# A minibinder against a bacterial DUF4258 protein, substitution by substitution

The target was a bacterial DUF4258 domain-containing protein, or possibly one domain of it: MFEVIDFSVHLLLKIEILKSHDINISKEIIEDIVRFPDKIEMGYKGRQIAQKGFDETHVLRVIYETKPEKILVITVYPGRRSRYEKD

The starting design was a 70-residue minibinder: QTALERLKELFSEFANLFEKYAKNNQIMRIIHDYIKEEIKDVEGDEAFVKILIDILKLELRRIKAFIESQ

Co-folded model of the target and the binder:
């Protein structure tokens, strides 16, 4: 049921950039999004996008890949709720 | 130069490299499409524009590294 969740080096660098803008993302937050998303969209061949509300104006979108024994989080990016939750 | 003008300039550079060298890279396509959509109506949200600028600077380094690895 629950798979091991792994993180790319490049995701770790992006987390630091977002932190410098007061968007404080942790591995725990990303894991919660992957486990309990508001919605999942099919990404490009074999990758999924998990989305969840993050604060009053933003969602987080997590791109991940499911492997045999783990989930690999590829990247994360913030989005504006007005764009991704318009209905 | 405004922050929005800077963002659009950086995206133009990224999009050009993407179209020429990285169209078949799935991760680069996700990034390209994300920035392209966020730019459409970001005017007036200077804080988010600055976030996008810093993200795009990182992604420019990544696409250049990808191209060199080919």

The site spanned three neighbouring parts of the target. A helical edge presented H10, L13, K14, I17, L18 and H21, a stretch of strands contributed Y44, R47, I63, I74, T75, Y77 and P78, and a basic patch held R80 and R83 beside Y84. The binder's second helix ran across the strands to the basic patch, while its third lay mainly along the helical edge.

All structures, and every shift in binding described here, came from computation and were not checked by experiment.

## Step 1. I30→A/E38→R

Predicted affinity fell sharply, and the starting design remained the running best. Binder I30 had rested on target I63, while binder E38 had formed a salt bridge with target R80 and a hydrogen bond to Y84. The variant could not be placed reliably on the target. Lost hydrophobic bulk and a positive charge facing the basic patch were both plausible causes.

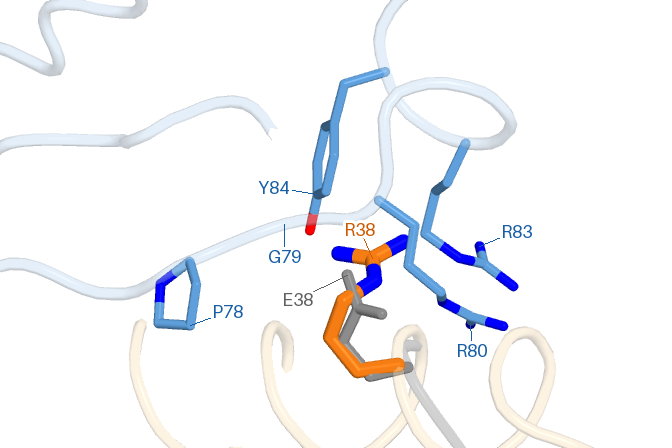
E38→R near target R80, R83 and Y84, overlaid on the earlier pose, with the old side chain gray, the new one orange and target residues blue. Here and below, any dashes link polar atoms that lie close in one sampled model; the discussion ignores those that don't recur across predictions.

## Step 2. I30→L/E38→K

This pair was also expected to bind far more weakly and was set aside. Again there was no trustworthy model of the complex. Leucine preserves the size and hydrophobicity of isoleucine, so suspicion fell on the charge reversal common to both steps, although neither tested it alone.

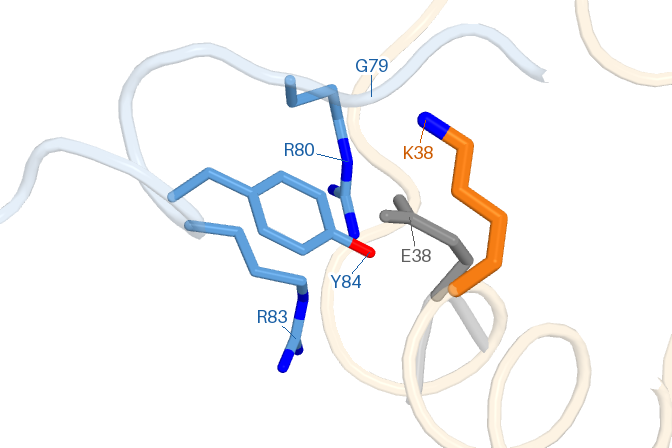
E38→K overlaid on the earlier pose, near target R80, R83 and Y84.

## Step 3. R29→W/L58→W

Predicted affinity hardly moved, so the starting design stayed. Binder W29 lay against target Y44, as the arginine had. On the third helix, binder W58 reached target H10 and L13 in addition to K14 and I17, while the backbone of binder E38 lost its hydrogen bond to target R80. Covering more of the helical edge brought no evident net benefit.

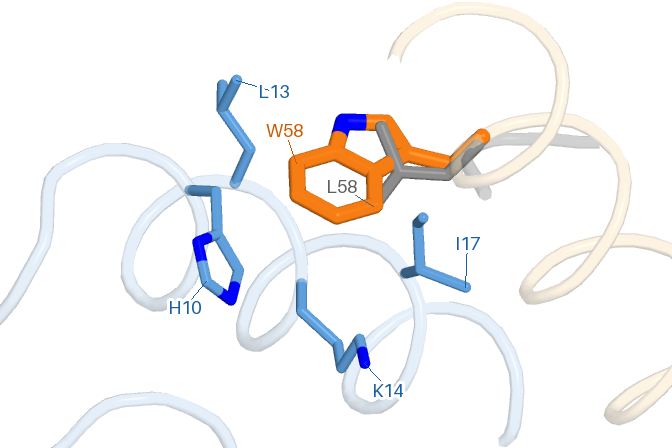
L58→W beside target H10, L13, K14 and I17.

## Step 4. I27→A/I31→E

Predicted affinity rose greatly, and this variant became the running best. Both positions lay on the binder's second helix, where A27 only grazed the target I74 that I27 had leaned on. Binder I31 had made no lasting contact, but E31 formed a salt bridge with target K14 and both touched and hydrogen-bonded to T75.

Elsewhere, binder I30 gained contact with target R47, binder I55 exchanged target P78 for K14, and binder E59 gave up its own bridge to that lysine. A carboxylate linking the target's helix and strand was an attractive explanation, though the smaller side chain at binder position 27 may also have helped.

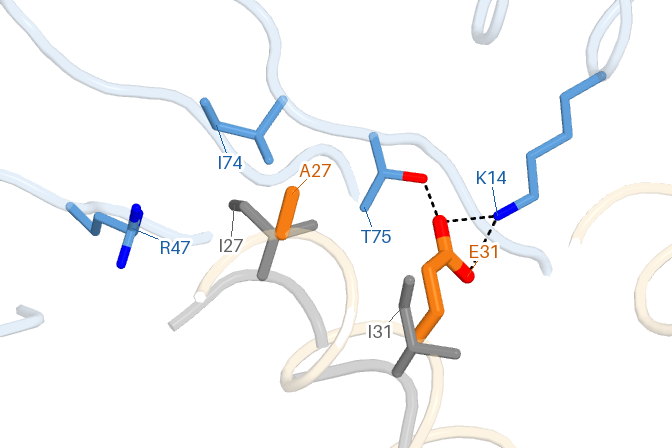
I27→A and I31→E with target K14, R47, I74 and T75.

## Step 5. F48→R

Modelled binding was essentially unchanged, and the substitution was not kept. On the binder's third helix, F48 had nestled against target H58, P78 and R80. The arginine instead put a positive charge near target R80, and binder E38 lost its salt bridge to that residue and its hydrogen bond to target Y84. These changes looked unfavourable, and the contacts did not explain why they were tolerated.

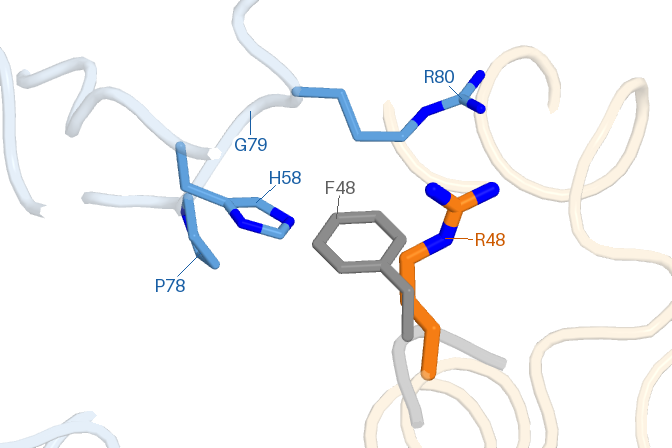
F48→R near target H58, P78 and R80.

## Step 6. I30→W/I51→W

The double tryptophan variant was expected to be a much weaker binder and was dropped. Binder I30 had touched target R47 and I63, whereas W30 spread over Y44, I63, T75 and Y77. Binder W51 added target L18, I23 and P78 to the existing contact with H21. Meanwhile, binder E31 no longer sat snugly against target T75. One or both rings may have been too bulky for the helices to seat well, despite touching more of the target.

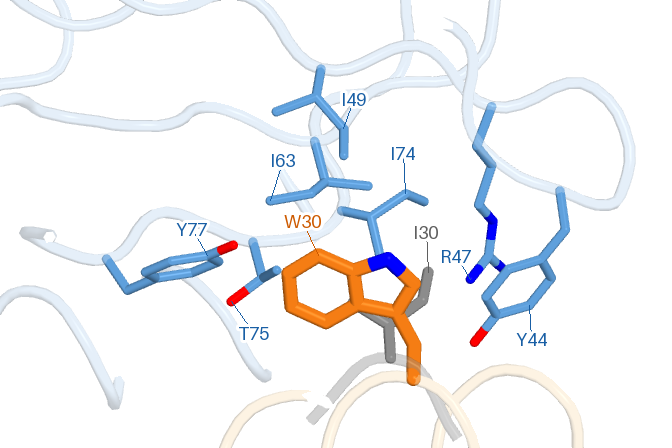
I30→W among target Y44, R47, I63, T75 and Y77.

## Step 7. I30→V/D54→Q

Predicted affinity fell, leaving the running best as it was. One carbon smaller than isoleucine, binder V30 lost target R47 and I63 and only brushed T75 and Y77. On the third helix, binder Q54 kept the aspartate's hydrogen bond to target H21 and also rested against that residue, but carried no charge. Either looser packing on the strands or the missing carboxylate could have been responsible.

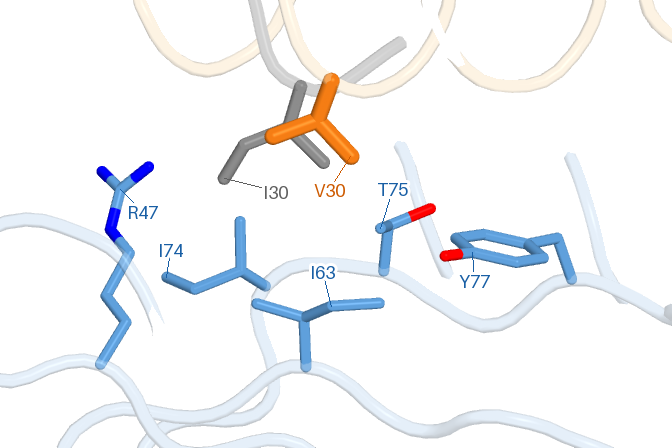
I30→V with target R47, I63, T75 and Y77.

## Step 8. I55→E

This substitution lowered predicted affinity and was discarded. Binder I55 had leaned on target K14. The glutamate formed a salt bridge with that lysine, hydrogen-bonded to target H10 and touched I17. However, the binder shifted, and its E31 lost both target K14 and T75. The second acid seemed to compete for a lysine that already had a partner, displacing a more favourable arrangement.

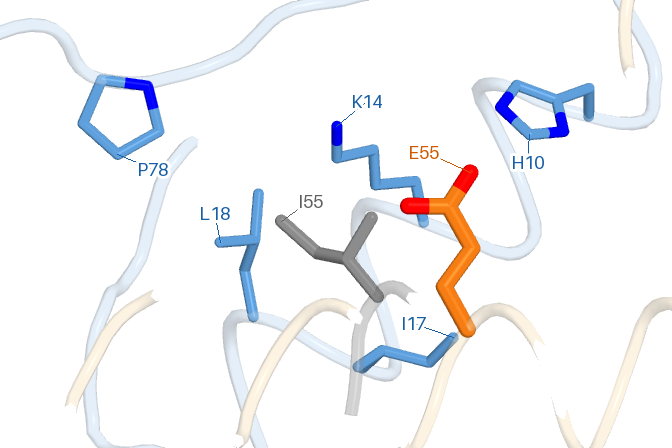
I55→E near target H10, K14 and I17.

## Step 9. D41→E/L58→Y

A weaker binder was predicted, and neither substitution was carried forward. Binder D41, at the end of the second helix, had formed salt bridges with target R80 and R83, but the longer E41 kept only a backbone hydrogen bond to R80. Binder Y58 hydrogen-bonded to target H10 and still touched L13 and I17, but lost the leucine's contact with K14. Binder E31 and I55 also lost packing, so the cost could not be assigned to one position.

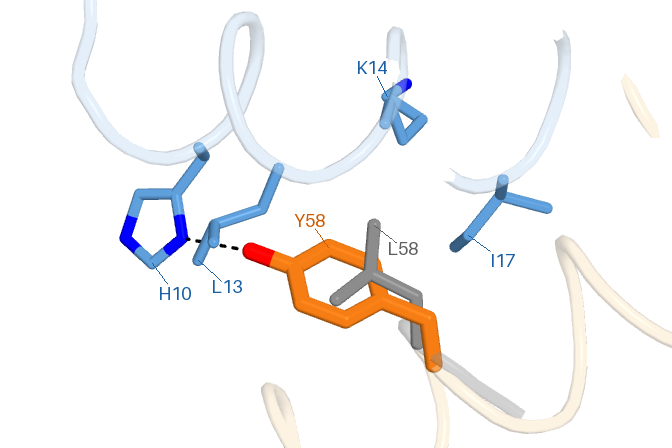
L58→Y beside target H10, L13, K14 and I17.

## Step 10. V42→I/I55→L

Predicted affinity rose, and both substitutions entered the running best. In the loop between the binder's second and third helices, I42 lay against target R80 just as valine had. The visible difference was at binder position 55, where leucine kept target K14 and also reached I17 and L18. Leucine branches farther from the backbone than isoleucine, which may have suited this hydrophobic stretch, though the pair alone could not establish that.

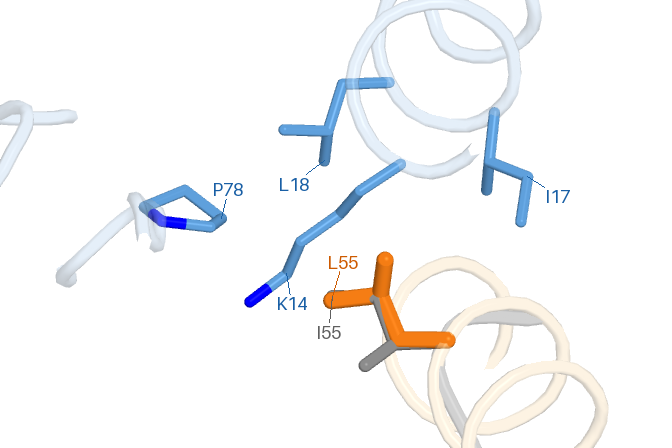
I55→L with target K14, I17, L18 and P78.

## Step 11. E38→Y/D54→N

Predicted affinity dropped steeply, and the running best stood. Binder E38 had been bridging target R80 and R83 and hydrogen-bonding to Y84. The tyrosine turned instead to target Y77 and P78, bonding to the P78 backbone while binder Y34 lost its own bond there. Binder N54 retained the hydrogen bond to target H21. Two negative charges had gone at once, and the one between the target's arginines was probably the greater loss.

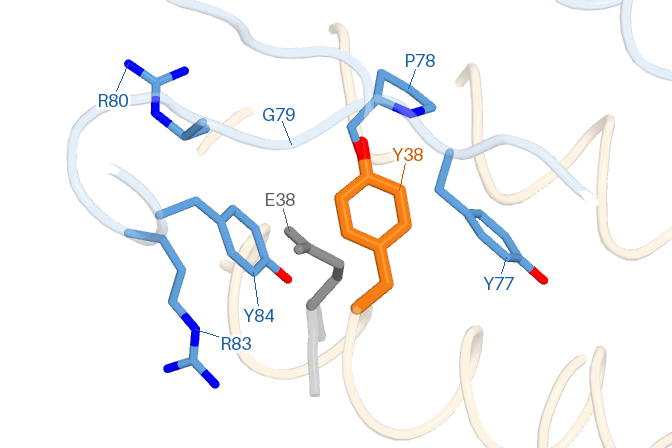
E38→Y among target Y77, P78, R80, R83 and Y84.

## Step 12. E31→G

The glycine variant was expected to be a weaker binder and was not retained. Without a side chain, binder position 31 lost the salt bridge to target K14 and its hold on T75. Binder E59 paired with the lysine again, evidently without making up the difference. This single substitution supported a contribution from the glutamate itself, although glycine may also have destabilised the helix.

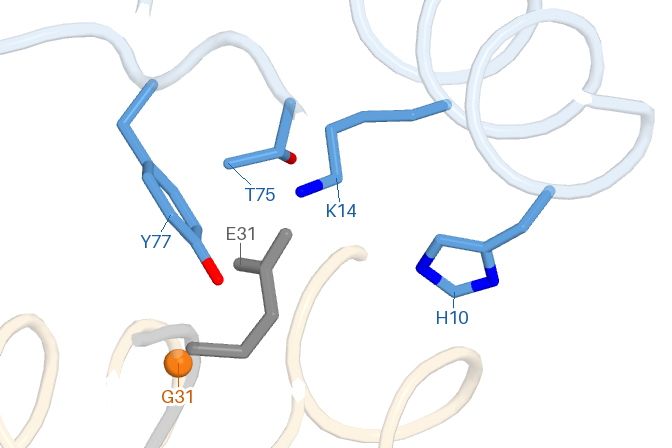
E31→G near target H10, K14, T75 and Y77.

## Step 13. D54→Q

Predicted affinity declined, so the aspartate stayed. Binder D54 had hydrogen-bonded to target H21, whereas the glutamine here merely lay against it. A short, charged acceptor appeared to suit this histidine better than a longer, neutral amide. The same substitution could therefore have accounted for some of the decline in step 7, even though the hydrogen bond had survived there.

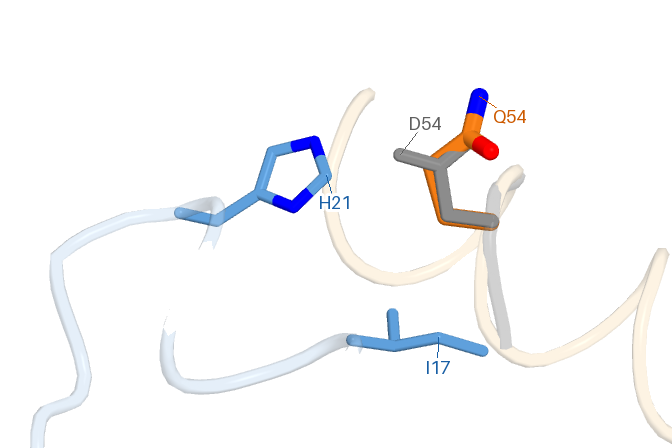
D54→Q beside target I17 and H21.

## Step 14. I42→V/F48→D

Modelled binding weakened, and the pair was set aside. Binder D48 traded the phenylalanine's packing against target H58, P78 and R80 for a salt bridge to R80, and binder V42 made no consistent contact. Binder E38 also lost its bonds to target R80 and Y84. As in step 8, a new acid may have drawn a basic residue away from its partner. That was at best a partial explanation, since some of the same bonds had disappeared without penalty in step 5.

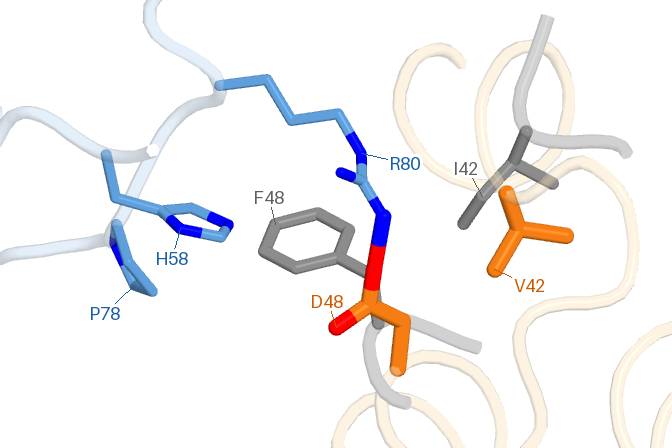
I42→V and F48→D with target H58, P78 and R80.

## Step 15. Y34→I/I51→H

This variant was expected to bind much more weakly and went no further. Binder Y34, midway along the second helix, had rested on target Y77 and hydrogen-bonded to the P78 backbone. The isoleucine instead contacted target I63, I74 and T75, while binder H51 touched target L18 as well as H21. The whole binder moved, with its E31 leaving target K14 and T75 for H10, and its E38 taking up the lysine. Either substitution could have upset the alignment of the helices on the site.

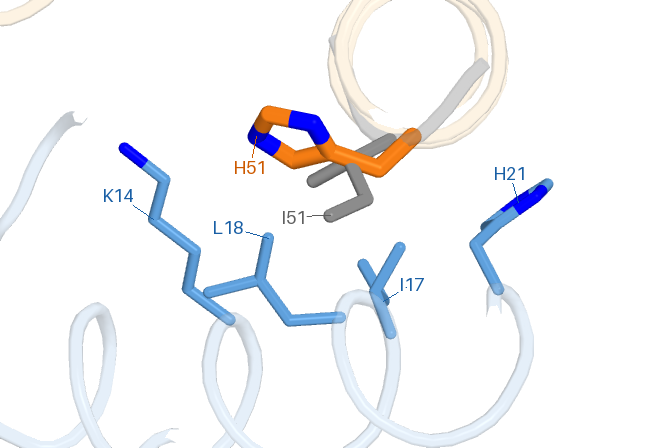
I51→H near target K14, I17, L18 and H21, with the old binder overlaid on the new pose.

## Step 16. Y34→F/D41→W

Predicted affinity stayed about level, and the running best was unchanged. Binder F34 kept the contact with target Y77 but had no hydroxyl to bond to the P78 backbone. Binder W41 gave up the salt bridges to target R80 and R83, lying against R83 and retaining the backbone hydrogen bond to R80. Neither the hydroxyl nor those bridges seemed indispensable, perhaps because an indole against an arginine offered some compensation.

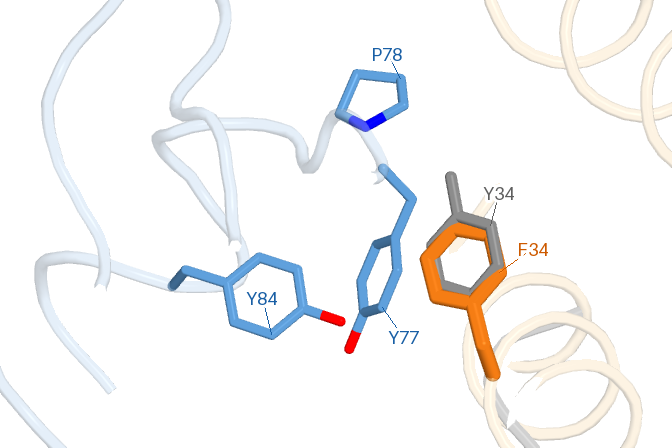
Y34→F beside target Y77, P78 and Y84.

## Step 17. I42→V

Predicted affinity rose, making this variant the running best. Binder V42 touched target R80, as the isoleucine had. Binder E38 gained packing against target R83, and binder R62 lost a hydrogen bond to target H10, small changes that did not clearly explain the gain. The result did clarify two earlier pairs, pointing to I55→L as the helpful substitution in step 10 and F48→D as the harmful one in step 14.

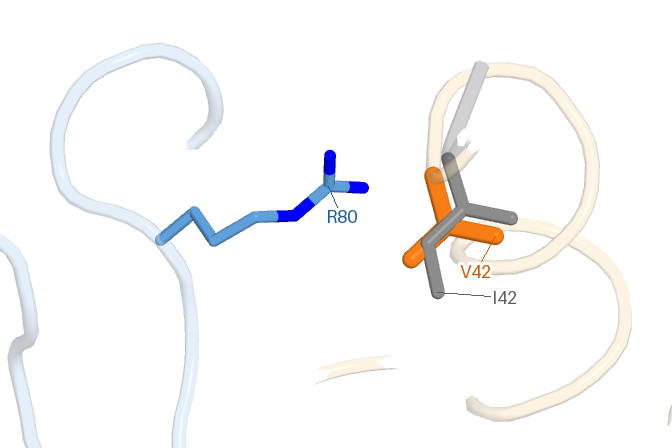
I42→V next to target R80.

## The final design

The best design overall came from step 17: QTALERLKELFSEFANLFEKYAKNNQAMRIEHDYIKEEIKDVEGDEAFVKILIDLLKLELRRIKAFIESQ

It differed from the start by I27→A/I31→E/I55→L, position 42 having returned to valine. It was expected to be a far stronger binder than the starting design, and its interface was modelled with confidence.

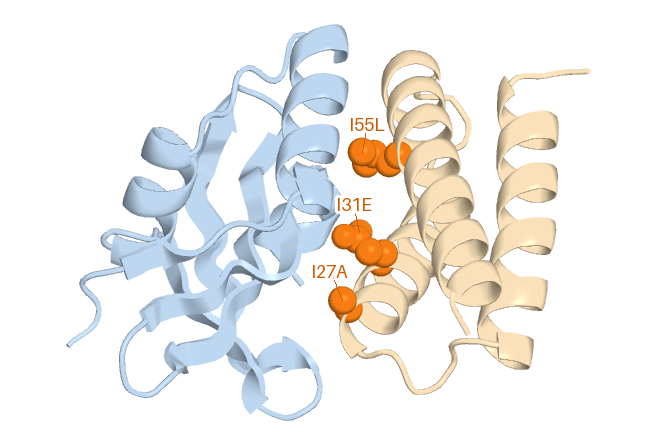
The final complex, with the target pale blue, the binder pale orange and the side chains that differ from the start as orange spheres.

## What this target wants from a binder

The predictions favoured acids at particular binder positions: E31 for target K14 and T75, D54 for target H21, and E38 for target R80, R83 and Y84. Single substitutions supported the first two. E38 was only replaced in pairs, but each pair caused a large fall in predicted affinity.

Around those charges, the models favoured medium-sized hydrophobic side chains, most clearly binder L55 against target K14 and L18, and valine over isoleucine at binder position 42. Paired substitutions also suggested keeping binder I30 on target I63, binder I51 on target H21, and an aromatic ring at binder position 34 against target Y77. Binder positions 29, 41 and 58 accepted tryptophan within pairs, without predicted gain.

The predictions argued against a basic or aromatic residue at binder position 38, tryptophans at 30 and 51 together, and extra acids at 48 or 55, where new salt bridges came at the expense of existing ones. Additional contacts were favoured when they left the established polar network in place.